Designing a minibinder against a histone family DNA-binding protein from Desulfurobacteriaceae

The target is a small bacterial DNA-binding protein, and the chosen site on it poses a mixed chemical problem. Its center is greasy, lined with phenylalanines and leucines from both helices and strands, and a binder has to cover it with well-fitted nonpolar side chains. Around that center sit lysines and arginines, which favor acidic partners. One target strand also has an exposed edge, where a binder strand can pair backbone to backbone. A good binder has to meet all three demands at once. Both the structures and the changes in binding described here are computed, not measured in a laboratory.

Target sequence: MTKYELVNELRQRVSRKLGKQVRKELIETTVEELLDLIVFKVFGGEEVKIRGFGKFYLKEASPRRARNPKTGEVVNVPPRKVFAFKPSKDIRFVEVK

Starting design, a minibinder of 86 residues: EEEEKEFEFPFNEEEVDDEVAMAAMRAFMAADIEGDEEEIAERIEEKLREMGMSEELIERALEFFRNNAESMIKFGKGFLEALRNA

Co-folded model of the target and the binder:
Amino acid sequence: MTKYELVNELRQRVSRKLGKQVRKELIETTVEELLDLIVFKVFGGEEVKIRGFGKFYLKEASPRRARNPKTGEVVNVPPRKVFAFKPSKDIRFVEVK
Amino acid sequence: EEEEKEFEFPFNEEEVDDEVAMAAMRAFMAADIEGDEEEIAERIEEKLREMGMSEELIERALEFFRNNAESMIKFGKGFLEALRNA
Repeated sequence: MTKYELVNELRQRVSRKLGKQVRKELIETTVEELLDLIVFKVFGGEEVKIRGFGKFYLKEASPRRARNPKTGEVVNVPPRKVFAFKPSKDIRFVEVK
Repeated sequence: EEEEKEFEFPFNEEEVDDEVAMAAMRAFMAADIEGDEEEIAERIEEKLREMGMSEELIERALEFFRNNAESMIKFGKGFLEALRNA
């Protein structure tokens, strides 16, 4: 599913619930602002949890040693941050046949 | 109890300013991720310009995306798949 398809489906769902046609631009802007807000909060150190869907958060990876698979050379991997999304247990990932 | 997939992309804070990583992520989440890496990078650039970022920040954010493209695209596709099955 593409972002374009997501916006189209969201527009249909919202229009049905409100009993009136909602403009595509409103849905697009709302989605963009929501995603932007999530990124902003997460980089500010907050968790953003959406019940029934998942959570976004930033975590720190510890320093580690790793082997270069081509040279066999062991190198130090410095500390790093990880931008993470953990889906809710309520979501099932199913391959379409 | 089922194992949950977690979608992650790591980035090296010491090599990349948080501002650059955040700018890249903001633009990436706003962009369509259809097509190859170059097409995605073009859309990321467009979003960064719409956000009013400086040319220096845009260049650094695009470099961040290119260095992390596989992880970021995997993250984005996993996020969209979660939405499809929500």

In the starting design, the binder's first strand (Phe7 to Phe11) pairs with the target strand around Lys81, Phe83 and Phe85. Binder helix 1 lies over the target's Phe40 and Phe43, and binder helix 3 places Phe75, Phe79, Ala82 and Leu83 over the greasy center. Glu6 and Glu8 form salt bridges with the target's Lys59, and Arg26 forms one with its Asp36. This design is the first incumbent.

The first step makes two mutations in binder helix 3, Phe75→Ile and Phe79→Ile. The pair is predicted to bind more weakly, so the incumbent stays. Phe75 had lain against the target's Phe83, Ala84 and Phe85, while Ile75 only grazes Phe83 and Phe85. Phe79 had reached Leu35, Phe53, Phe56 and Phe85, and Ile79 keeps just the last two. Isoleucine is smaller and not aromatic, so it probably covers this phenylalanine-rich surface less well.

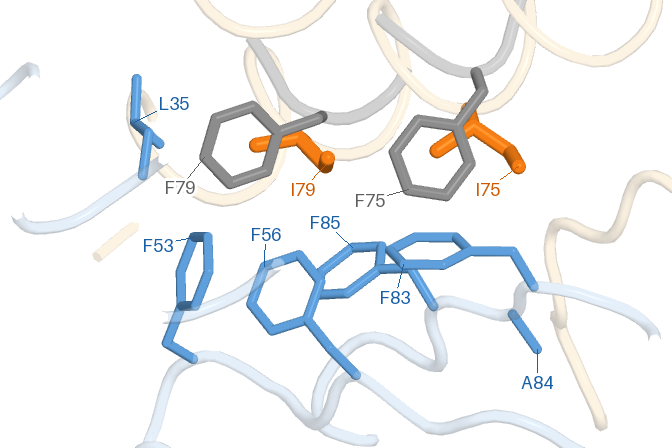
Close-up of Phe75→Ile and Phe79→Ile, with the old side chains in gray, the new ones in orange and the target's residues, including Leu35, Phe53, Phe56 and Phe85, in blue. Each close-up shows one of several predicted models, with close polar atoms joined by dashes; the text follows the consensus of the predictions, so the two can differ.

The next step combines Ala21→Lys in helix 1 with Leu83→Arg in helix 3. Predicted affinity falls by a wide margin, and the incumbent is kept. Ala21 had sat against the target's Phe43, and Leu83 against its Leu6 and Phe53. The variant has no reliable modelled pose, so its new contacts can't be read. A likely reason is that both mutations put a positive charge where the target offers nonpolar side chains, though the step can't say which one matters more.

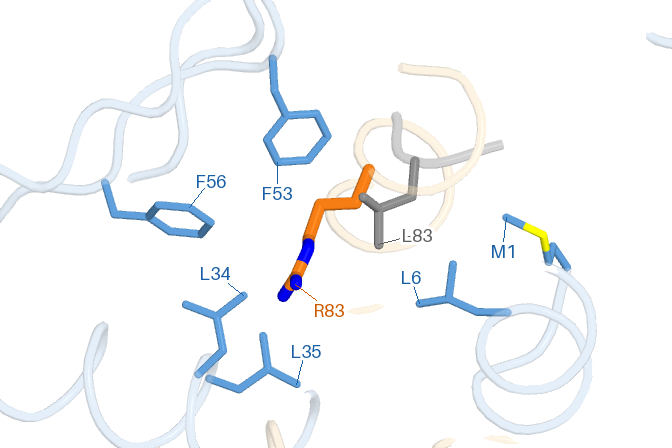
Close-up of Leu83→Arg, laid onto the earlier design's pose, near the target's Leu6, Leu35, Phe53 and Phe56.

Glu6→Asn, in the loop before the strand, is then paired with Ala82→Leu in helix 3. Together they are predicted to impair binding, and the incumbent stands. Glu6 had made a hydrogen bond to the target's Tyr57 and a salt bridge with its Lys59. Asn6 has neither and only brushes Phe85 and Lys86. Leu82 still meets Phe85 but trades Phe53 and Phe93 for Pro87 and Ile91. The loss of a negative charge beside Lys59 may account for part of the drop, but the two mutations aren't separated.

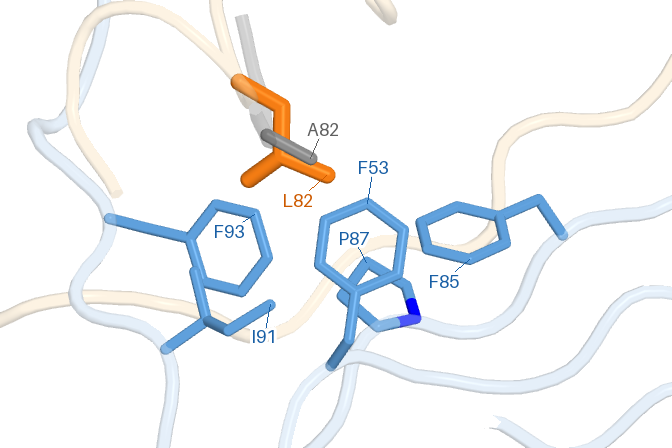
Close-up of Ala82→Leu beside the target's Phe53, Phe85, Pro87, Ile91 and Phe93.

Met25→Leu in helix 1 comes together with Phe75→Trp in helix 3. The variant is predicted to bind much more weakly, and the incumbent remains. Leu25 holds on to the target's Phe43 and Phe83 but loses Val39. Trp75 keeps Phe83 alone, without Ala84 or Phe85. Elsewhere, the salt bridge between the binder's Glu13 and the target's Lys81 disappears. Tryptophan is aromatic but larger than phenylalanine, and may be too bulky for this spot.

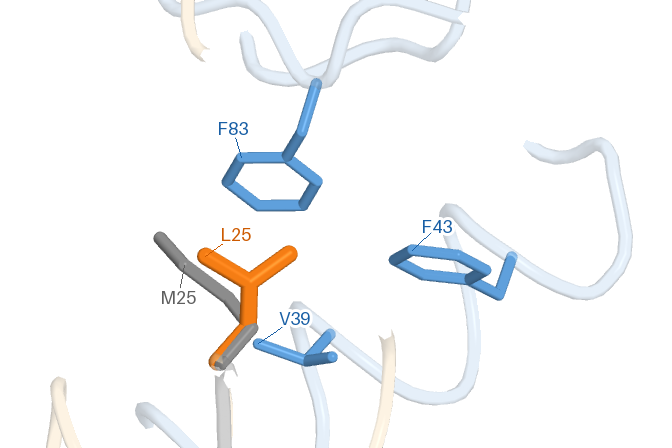
Close-up of Met25→Leu facing the target's Val39, Phe43 and Phe83.

Another step joins Phe9→Tyr in the strand to Phe75→Gly in helix 3. Here predicted affinity drops sharply, so the incumbent doesn't change. Phe9 had paired with the target's Phe83 through the backbone and touched its side chain, and Phe75 had covered Phe83, Ala84 and Phe85. No trustworthy pose comes out for the variant. Glycine has no side chain to cover those three residues, which could explain much of the loss, but Tyr9 can't be cleared of blame.

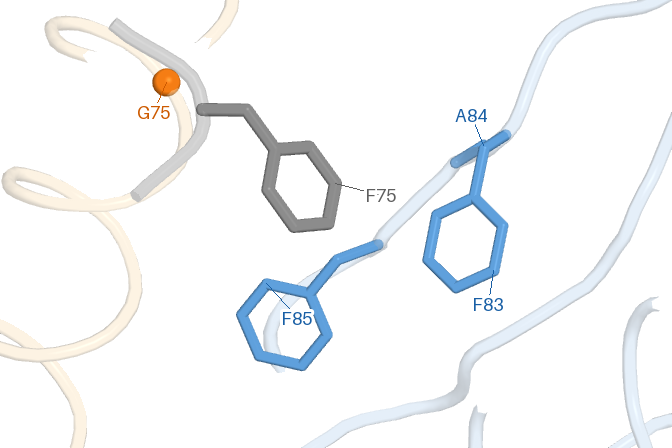
Close-up of Phe75→Gly, laid onto the earlier design's pose, near the target's Phe83, Ala84 and Phe85.

Phe9→Val is tried alone. It is predicted to bind more tightly and becomes the new incumbent. The backbone pairing with the target's Phe83 survives, although the side chain no longer rests on that residue. Other parts of the binder gain: Glu14 meets Pro78, Phe75 also reaches Phe56, and the side chain of Asn85 hydrogen bonds to the backbone of Arg92. One reading is that a smaller residue here lets its neighbors settle closer to the target.

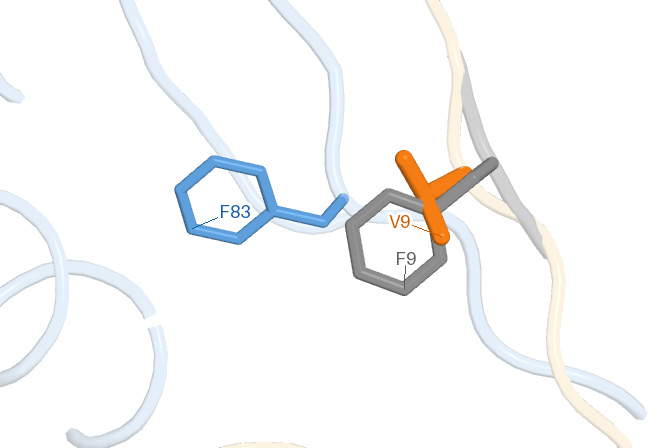
Close-up of Phe9→Val next to the target's Phe83.

The following step takes Glu13→Phe, in the loop after the strand, with Ala86→Ile at the end of the chain. Predicted affinity is about level, and the incumbent is retained. Glu13 had touched the target's Pro79 and Lys81 and formed a salt bridge with Lys81. Phe13 gives up the salt bridge but adds contact with Arg80. Ile86 keeps Phe53 and picks up Ile91. The added nonpolar contact may simply offset the lost charge pair.

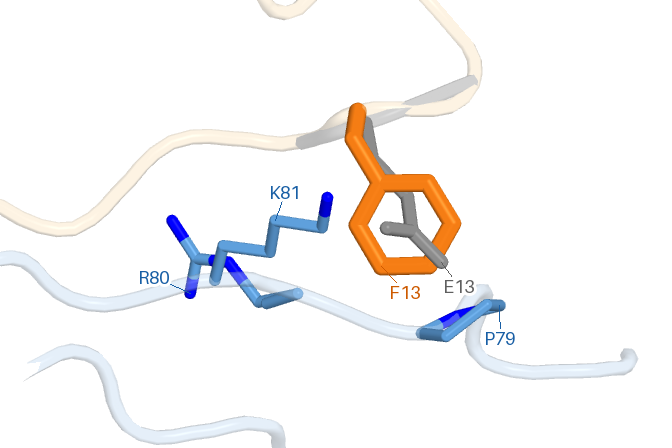
Close-up of Glu13→Phe near the target's Pro79, Arg80 and Lys81.

Lys5→His, in the loop ahead of the strand, is a single mutation. It is predicted to leave binding about where it was, and the incumbent carries on. Lysine and histidine both lie against the target's Phe93, so the similar result fits the unchanged contact.

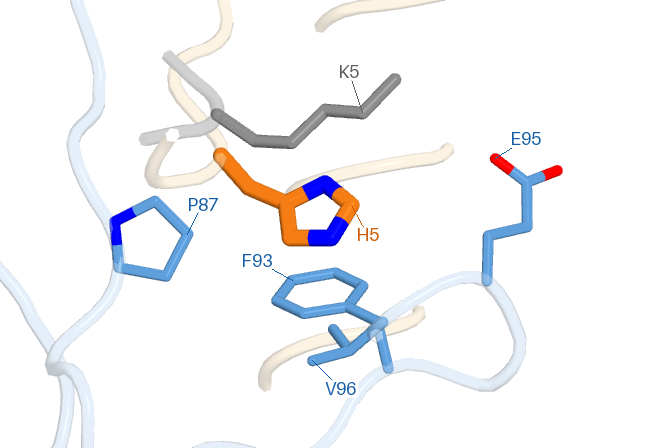
Close-up of Lys5→His near the target's Pro87, Phe93, Glu95 and Val96.

Glu3→Tyr, near the start of the chain, is combined with Phe11→Val in the strand. No clear change in binding is predicted, and the incumbent is kept. Residue 3 has no steady contact with the target before or after. Val11 preserves the backbone pairing with the target's Lys81 and the contact with Phe43, while exchanging Leu58 for Val82. Glu13 loses its salt bridge with Lys81, but Glu4 gains contact with Lys86. Valine is smaller than phenylalanine yet still nonpolar, which is perhaps enough here.

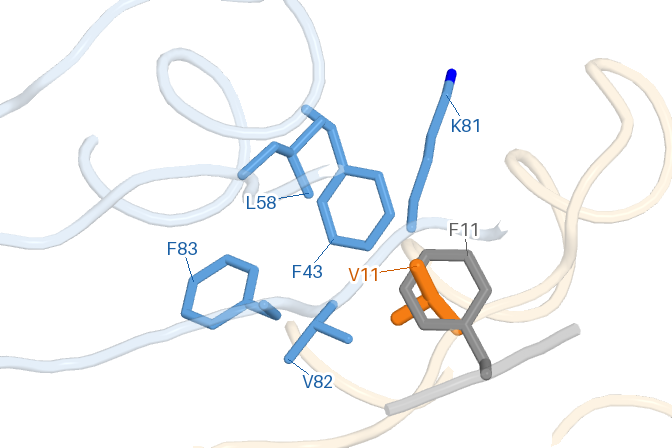
Close-up of Phe11→Val among the target's Phe43, Leu58, Lys81, Val82 and Phe83.

Two neighboring strand positions change next, Pro10→Ser and Phe11→Tyr. The pair is predicted to improve binding and becomes the incumbent. Pro10 had only skimmed the target's Arg80, Lys81 and Val82. Ser10 hydrogen bonds to Arg80, partly through its own backbone, and rests on Val82. Tyr11 keeps Phe43 and the backbone pairing with Lys81 but leaves Leu58. Glu13 now also pairs with Pro79 through the backbone. Serine's polar side chain can form hydrogen bonds that proline's cannot, which may help, though Tyr11 could share the credit.

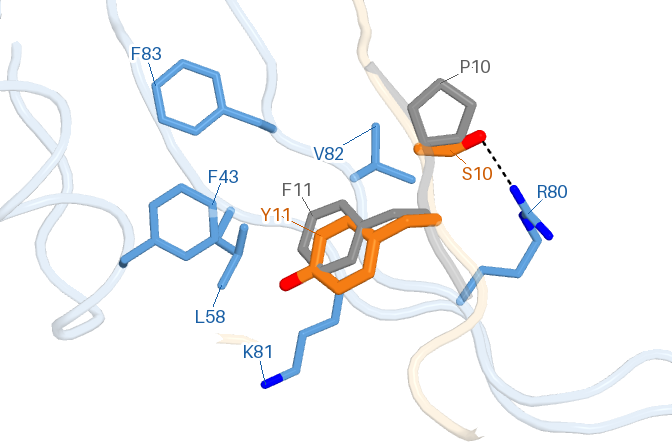
Close-up of Pro10→Ser and Phe11→Tyr among the target's Phe43, Leu58, Arg80, Lys81 and Val82.

Glu3→His is then made with Glu13→Pro. Predicted affinity rises again, and this variant takes over as the incumbent. His3, like Glu3, finds no steady partner. Pro13 loses both the backbone hydrogen bond with the target's Pro79 and the salt bridge with Lys81, keeps its contact with those two residues, and adds Arg80. Asn12 now touches Pro79 as well. These contacts don't readily explain the gain, since two polar interactions are lost for modest new packing.

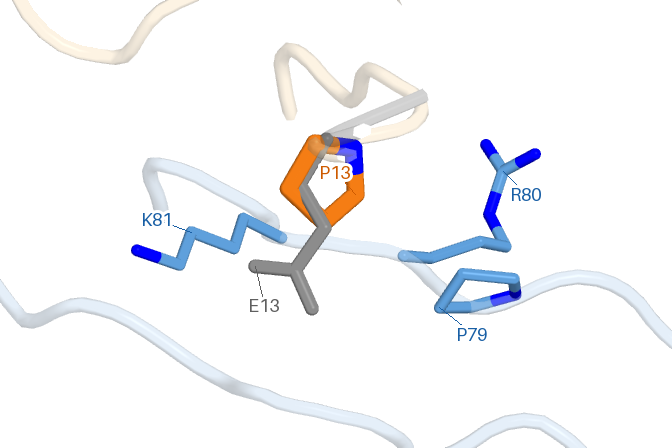
Close-up of Glu13→Pro near the target's Pro79, Arg80 and Lys81.

Glu81→Gln in helix 3 is tested alone. The predicted binding is much the same, so the incumbent holds its place. Both side chains lie against the target's Phe93. They are close in size, and the negative charge seems to count for little at this position.

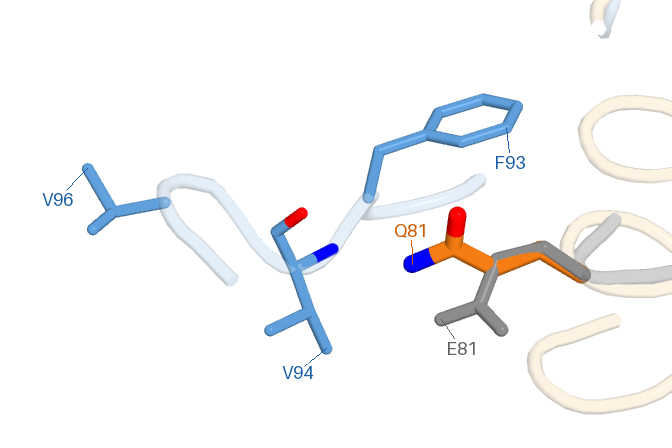
Close-up of Glu81→Gln near the target's Phe93, Val94 and Val96.

Two helix 3 leucines are replaced in the next step, Leu80→Ile and Leu83→Glu. The variant is predicted to bind more weakly, and the incumbent stays. Leu80 had lightly touched the target's Met1, Lys3 and Leu6, and Ile80 grazes only Met1. Glu83 still contacts Leu6 and Phe53, as leucine did. A charged group against those nonpolar residues is a plausible cause, even though the list of contacts at position 83 is the same.

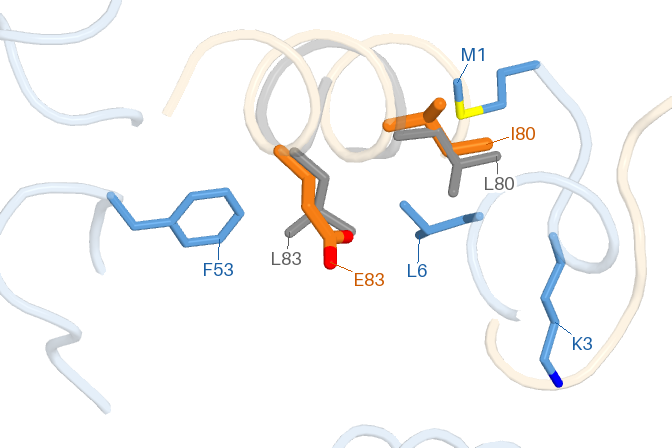
Close-up of Leu80→Ile and Leu83→Glu near the target's Met1, Lys3, Leu6 and Phe53.

Lys5→His returns, now on the newer incumbent. Once more, predicted affinity hardly moves, and the mutation is not carried forward. Lys5 had only light contact with the target's Lys86, Pro87 and Phe93, whereas His5 sits more firmly on Pro87 and Phe93. The firmer contact brings no clear predicted benefit.

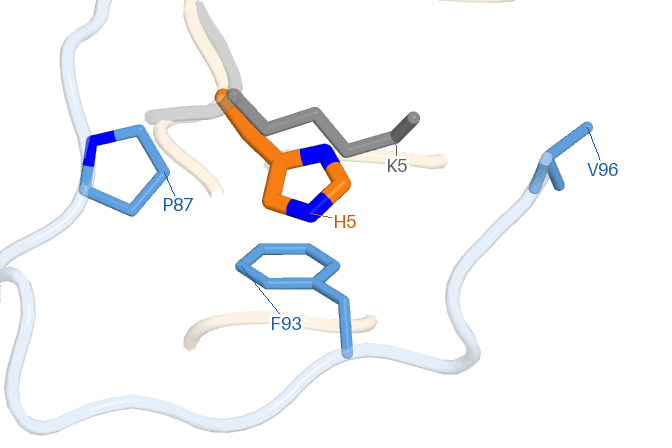
Close-up of Lys5→His near the target's Pro87, Phe93 and Val96.

Ala30→Gln in helix 1 is paired with Arg84→Glu in helix 3. The result is predicted to be roughly neutral, leaving the incumbent as it was. The backbone of residue 30 still hydrogen bonds to the target's Lys3, and Gln30 adds contact with Glu32. Glu84 stays against Met1 and gains a side-chain hydrogen bond to its backbone. Neither addition seems to matter much to the prediction.

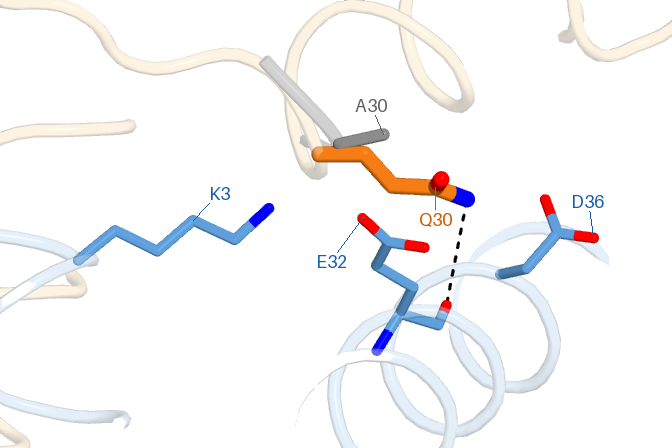
Close-up of Ala30→Gln near the target's Lys3, Glu32 and Asp36.

Phe7→Tyr and Tyr11→Asp change two strand residues together. The pair is predicted to impair binding severely, and the incumbent is unchanged. Phe7 had paired with the backbone of the target's Phe85 while covering Phe85, Pro87 and Phe93. Tyr11 had paired with Lys81 and touched Phe43. The variant yields no dependable pose. Aspartate is small and charged, so it probably can't replace an aromatic ring against Phe43, but the share due to Tyr7 is unknown.

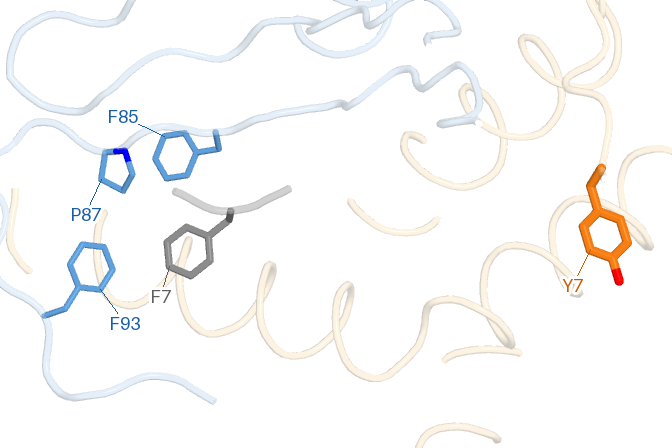
Close-up of Phe7→Tyr, laid onto the earlier design's pose, near the target's Phe85, Pro87 and Phe93.

The best design overall is therefore the one reached with Glu3→His and Glu13→Pro, which also carries Phe9→Val, Pro10→Ser and Phe11→Tyr. It is predicted to bind far more tightly than the starting design.

Final design: EEHEKEFEVSYNPEEVDDEVAMAAMRAFMAADIEGDEEEIAERIEEKLREMGMSEELIERALEFFRNNAESMIKFGKGFLEALRNA

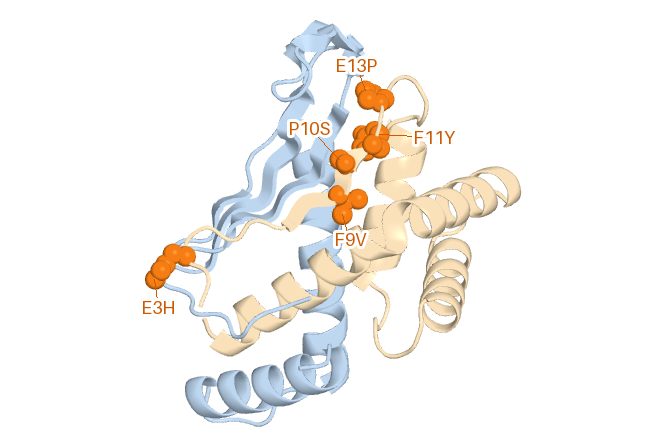
The whole final complex, with the target in pale blue, the binder in pale orange and the side chains that differ from the start as orange spheres.

Taken together, the predictions favor a binder that keeps its greasy core and adjusts its strand. At binder positions 75 and 79, they favor phenylalanine against the target's Phe53, Phe56, Phe83 and Phe85. Isoleucine, tryptophan and glycine at 75 all appear in weaker variants, though always beside another mutation. Position 83 looks best as leucine against Leu6 and Phe53, since arginine and glutamate both come with losses, again in pairs. Charge is best kept off this surface, and probably off position 21 too.

Along the strand, the predictions favor backbone pairing with the target's Lys81, Phe83 and Phe85. Valine at position 9 has the clearest support, because it was tested alone. Serine at 10 and tyrosine at 11 improve the prediction as a pair. Position 11 also accepts phenylalanine or valine, but aspartate there belongs to a variant that fares badly. Position 13 tolerates quite different side chains, with proline in the best design.

At the charged rim, acidic residues suit the target's lysines, as with Glu6 and Glu8 beside Lys59, and losing Glu6 accompanies a weaker prediction. Arg26 opposite Asp36 and Lys47 opposite Glu32 follow the same logic but were never varied. Positions 5 and 81 look forgiving, so changes there are unlikely to gain much.